Q: The target is a bacterial four helix bundle protein, with this sequence: MSESIIGKKSFEFAICIVNFYKRFSSEKKEFILSRQILRSGTSIGANVREALNAQSKMDFIHKLSISQKECDETIYWLELLFATDYISKEEFENLRNQASEILKIIRSIIITTKNKTHNS

The starting minibinder is: SLEEDFEVIDTLSAPTLRHVLDIGRQYLGYDRLYNKTMRNISEGRISARNGLKLFVAMDRKIAADGDDNPNFSDEEVAEYIEKYDLAGPDDD

A: All structures and binding outcomes here come from computer prediction, not measurement.

Q: What does D5Y + T11G do in the binder's first helix?

A: Predicted affinity is lower than for the start, which remains the incumbent. The swaps exchange an acid for a ring and remove a side chain, but neither design docks reliably, so contacts cannot explain the difference.

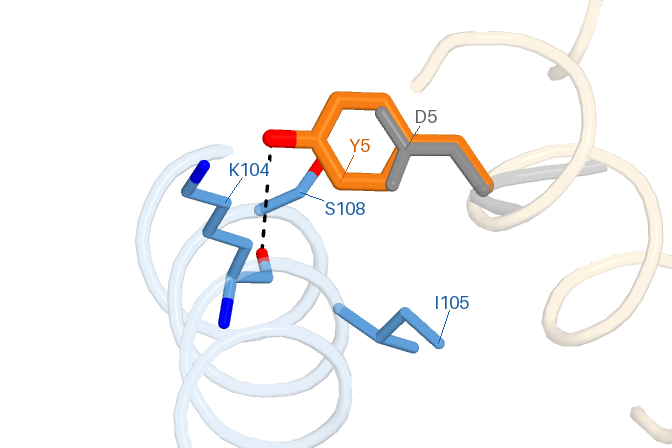
D5Y near target K104, I105 and S108, with the old binder laid onto the new pose, the old side chain gray, the new one orange and target residues blue. Throughout, dashed lines are the polar contacts of just the one model drawn; the discussion ignores those that don't recur across predictions.

Q: And H19Y, in the second helix?

A: It comes out ahead in the prediction and becomes the incumbent. With histidine there is no settled binding mode, whereas Y19 hydrogen-bonds to target S4 and rests against S4, I5 and I6. A larger, greasier ring with a polar tip seems to suit this patch.

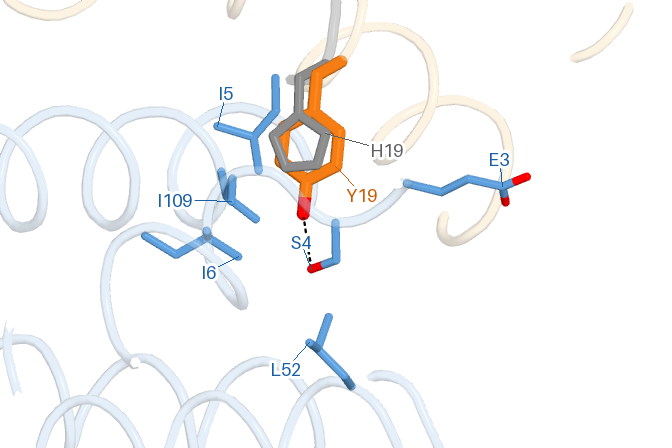
H19Y with target S4, I5 and I6.

Q: How does V20A + L52F fare?

A: Predicted affinity is much lower. Binder V20, in the second helix, lies against target S108, I109 and T112, while L52, in the fourth, grazes T112. The variant has no dependable pose. Alanine may leave a gap or phenylalanine may crowd the interface, but their effects cannot be separated.

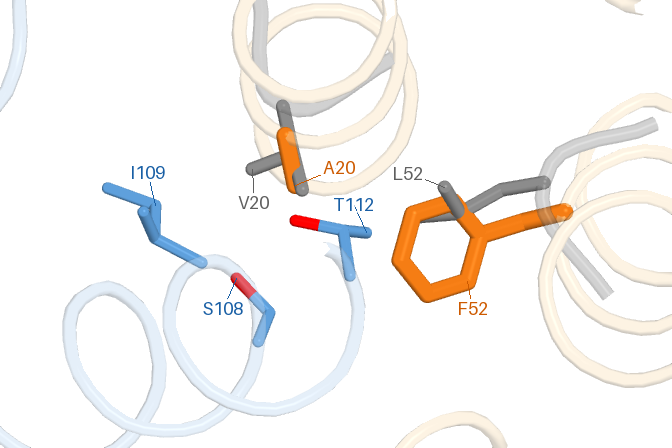
V20A + L52F with target S108, I109 and T112.

Q: What about L28A, in the second helix?

A: The prediction puts it behind the incumbent. Leucine leans on target T113, and with alanine the docking becomes uncertain, probably because a methyl group cannot supply the same packing.

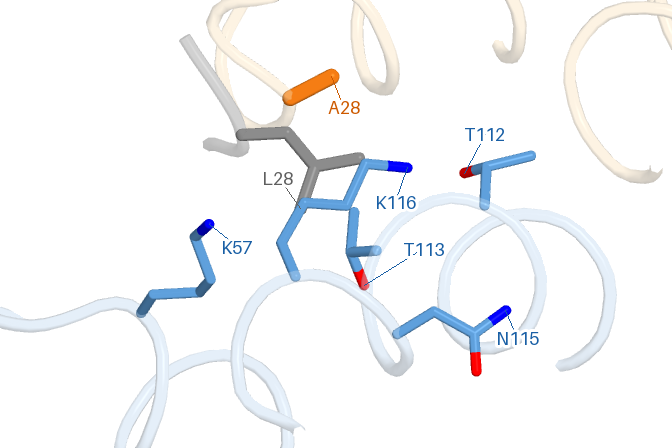
L28A with target T113 and its neighbors.

Q: And L28P at the same position?

A: This comes out far behind in the prediction, again without a reliable pose. Proline presumably gives up leucine's contact with target T113 too, and its missing backbone NH may also disturb the helix.

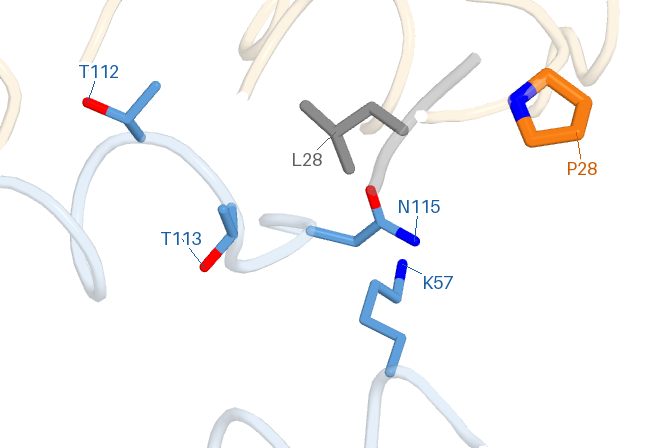
L28P laid onto the earlier pose, near target T112 and T113.

Q: What happens with Y19D?

A: Predicted affinity falls. Tyrosine's hydrogen bond and packing at target S4, I5 and I6 give way to an unsettled complex. Aspartate is short and charged, so, like histidine, it is probably a poor cover for the isoleucines.

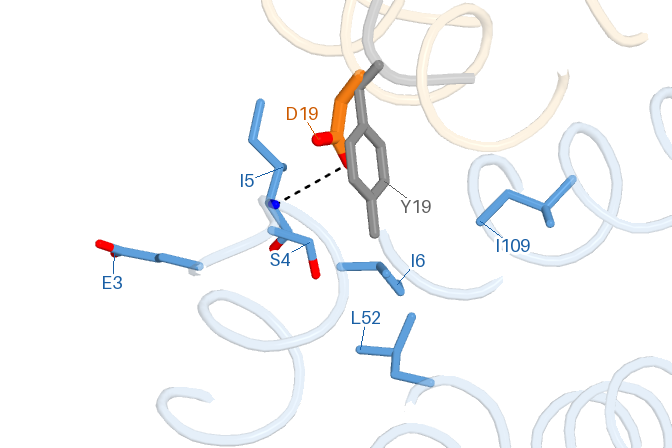
Y19D with target S4, I5 and I6.

Q: Where does T11I + R60I land?

A: Far behind the incumbent in the prediction. Binder T11, in the first helix, sits against target K104, while R60, in the fourth, has no consistent partner. Both polar side chains become hydrophobic and the pose turns doubtful, though the contacts do not say which swap is responsible.

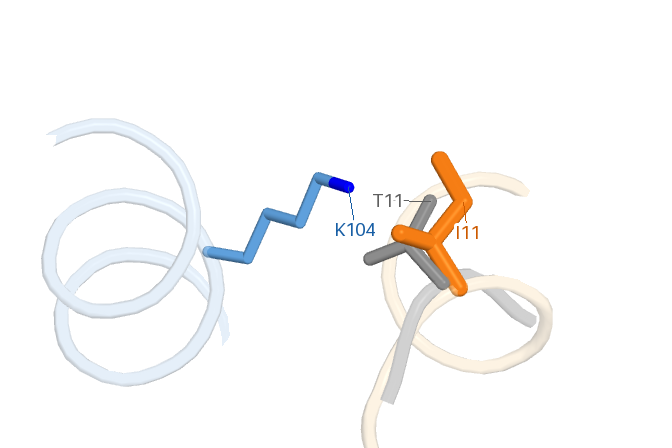
T11I laid onto the earlier pose, beside target K104.

Q: What does L12Y do, in the loop after the first helix?

A: It lowers predicted affinity sharply. Leucine nestles against target I105 and S108, and tyrosine yields no convincing placement. The rigid ring may be too bulky for that space.

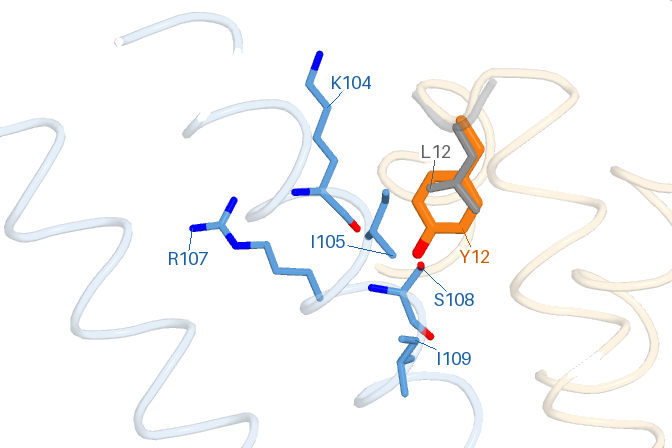
L12Y laid onto the earlier pose, near target I105 and S108.

Q: How about V8S + A63W?

A: The pair trails by a wide margin in the prediction and has no firm pose. Binder V8, in the first helix, meets target R107 and I111; A63, in the fourth, only brushes N115, K116 and T117. Lost hydrophobic packing with serine or added bulk with tryptophan could each contribute.

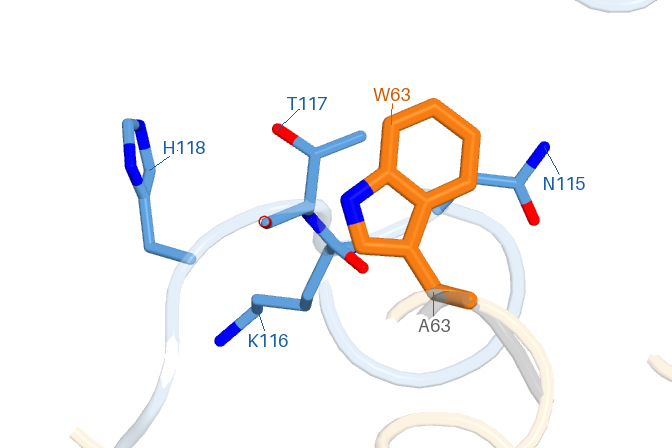
A63W laid onto the earlier pose, near target N115, K116 and T117.

Q: And V20H + L28H?

A: Predicted affinity is far lower. Polar rings replace the aliphatic side chains that meet target S108, I109, T112 and T113, and the docking is no longer trustworthy. That suggests this face of the second helix prefers aliphatic packing, although neither histidine appears alone.

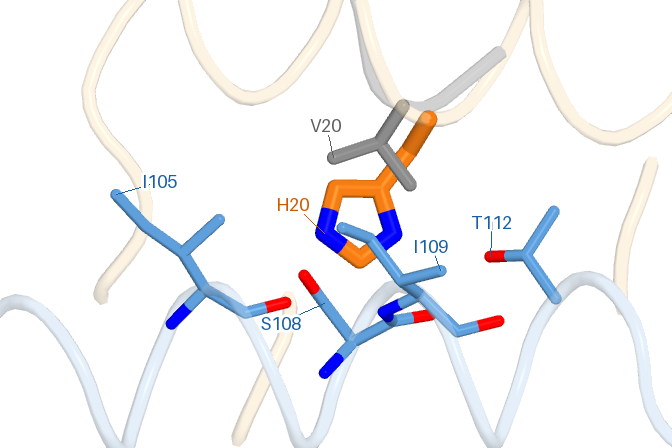
V20H laid onto the earlier pose, near target S108, I109 and T112.

Q: What comes of Y27I + D59S?

A: Predicted affinity is much higher, and this variant takes over as incumbent. In the second helix, I27 keeps tyrosine's contacts with target F60 and T113 and adds K57. In the fourth, position 59 shifts from skimming target K114 and N115 to skimming T112. Binder V20 loses its contact with T112. Compact isoleucine may seat more snugly, or removing the acid may help; neither can take sole credit.

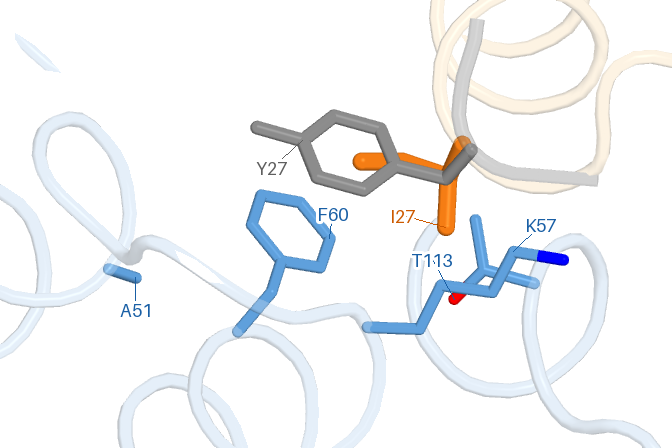
Y27I with target K57, F60 and T113.

Q: How does A63E compare with that incumbent?

A: The two are about level in the prediction, so the swap is not kept. Alanine touches target N115; glutamate also reaches K116, and binder L28 picks up K57. No salt bridge appears despite the nearby lysine, and the extra contacts seem to add little.

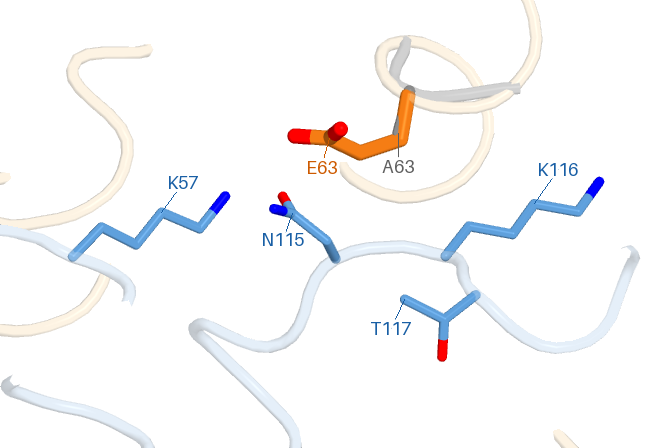
A63E with target N115 and K116.

Q: What is the effect of V8R?

A: It falls behind in the prediction. Arginine still lies against target R107 and I111, but brings a positive charge close to R107. Elsewhere, binder Y19 gains target I105, I27 gains I61 and K116, and V56 loses I111. Charge repulsion plausibly outweighs the added packing.

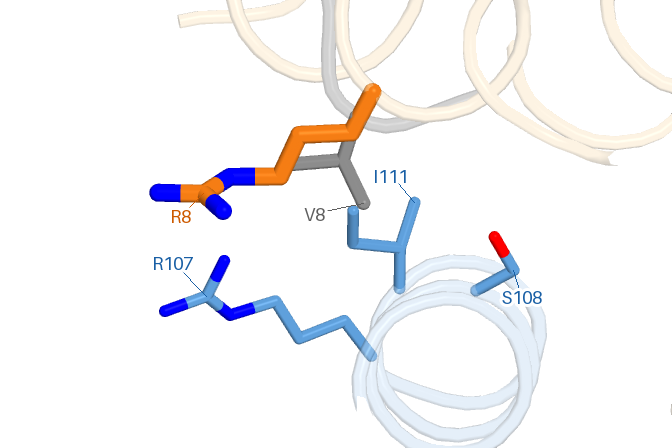
V8R with target R107 and I111.

Q: And L12A + F55Y?

A: Predicted affinity hardly moves, and the incumbent stays. Binder L12 contacts target K104, I105 and S108, whereas alanine just grazes S108. In the fourth helix, either ring at 55 rests on T112. Binder I9 gains target I111 and R60 gains N115, while V56 loses I111. Position 12 seems to tolerate shrinking better than enlarging, though the partner swap could mask a cost.

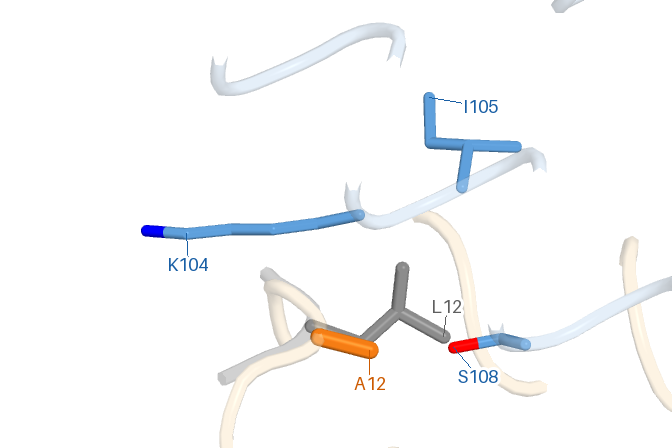
L12A with target K104, I105 and S108.

Q: What about Y30Q, in the loop after the second helix?

A: The prediction is essentially a tie, so tyrosine remains. Its faint contact with target N115 disappears with glutamine, while binder V20 regains T112. The ring apparently contributes little here.

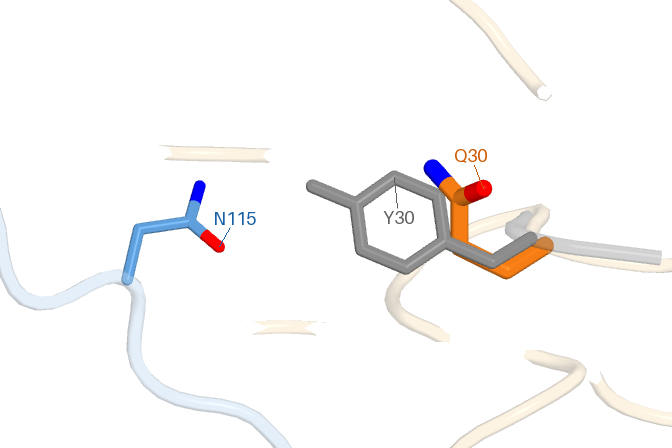
Y30Q with target N115.

Q: How does Q26Y do, in the second helix?

A: It leaves predicted affinity about the same and is not carried forward. Glutamine glances off target M1, while Y26 lies against K57 and makes a backbone hydrogen bond with it. Binder L28 gains target K116 and V56 loses I111, so gains and losses may cancel.

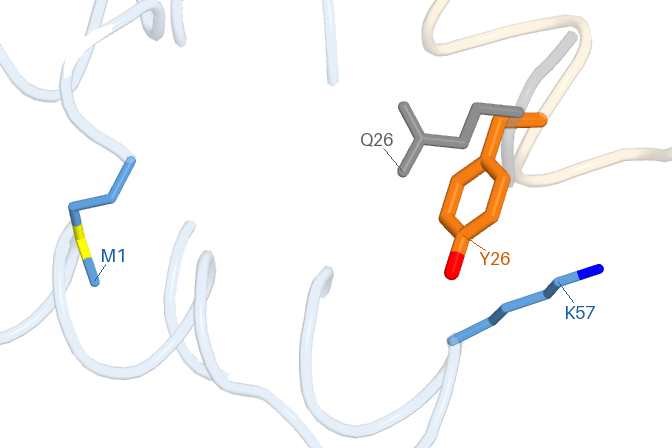
Q26Y with target M1 and K57.

Q: And T16N, earlier in that helix?

A: Predicted affinity is higher, making this the new incumbent. Both threonine and asparagine touch target I105. Binder I9 gains target I111, while I23 loses I109 and V56 loses I111. These small shifts do not clearly explain the improvement.

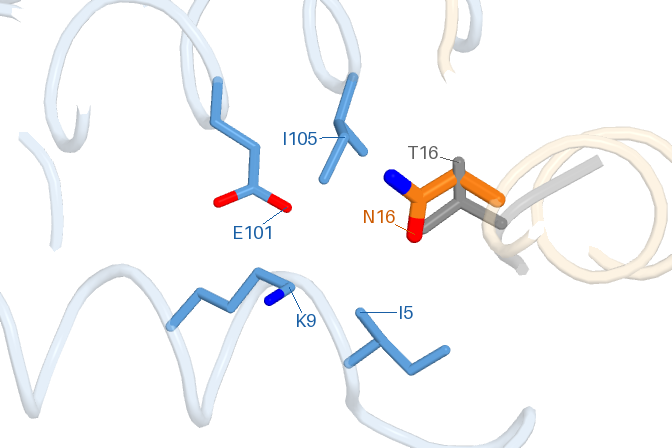
T16N with target I5, K9, E101 and I105.

Q: What does P15E do next door?

A: It draws roughly even in the prediction, and the incumbent stands. Proline makes no lasting contact with the target, while glutamate puts a negative charge near target E101. Any repulsion appears mild, perhaps because the side chain can turn toward solvent.

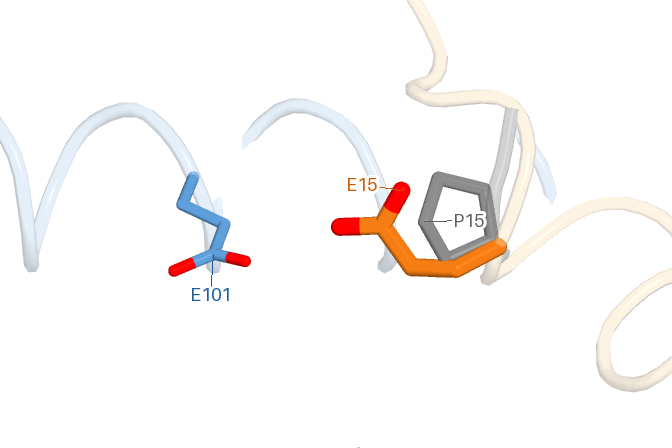
P15E with target E101.

Q: Which design is best overall?

A: The one carrying T16N + H19Y + Y27I + D59S. It comes out far ahead of the start in the prediction and has a well-defined modelled interface. Its sequence is: SLEEDFEVIDTLSAPNLRYVLDIGRQILGYDRLYNKTMRNISEGRISARNGLKLFVAMSRKIAADGDDNPNFSDEEVAEYIEKYDLAGPDDD

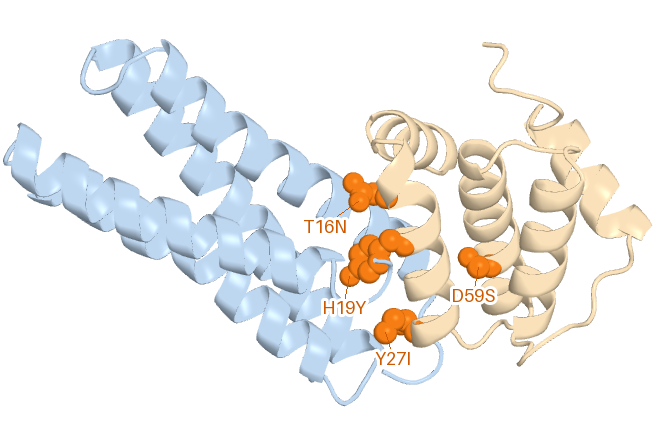
The final complex, with the target pale blue, the binder pale orange and side chains that differ from the start as orange spheres.

Q: What does this target want from a binder?

A: The predictions favor mostly hydrophobic packing along the target helix from K104 to T113, extending to I5 and I6 on one side and K57 and F60 on the other.

In the binder's second helix, they favor tyrosine at 19, which in the final model covers target I5, I6 and I105 and hydrogen-bonds to the backbone of I6. Asparagine is preferred to threonine at 16, beside I105. Medium aliphatic side chains line the rest: V20 against target S108, I109 and T112, I23 against F60, I27 against K57, F60 and T113, and L28 against T113. The evidence for I27 is shared with S59.

Binder D5, V8 and I9 gather around target I111, T11 meets K104, and L12 meets I105 and S108. Binder L52, F55 and V56 cover T112, while R60 hydrogen-bonds to the backbone of I111. Positions 15, 26, 30 and 63 accept the single swaps tried with little predicted change.

The predictions argue against a positive charge at 8 beside target R107, a bulky ring at 12, aspartate or histidine at 19, and alanine or proline at 28. Replacing V20 also looks risky, though that evidence comes only from paired swaps.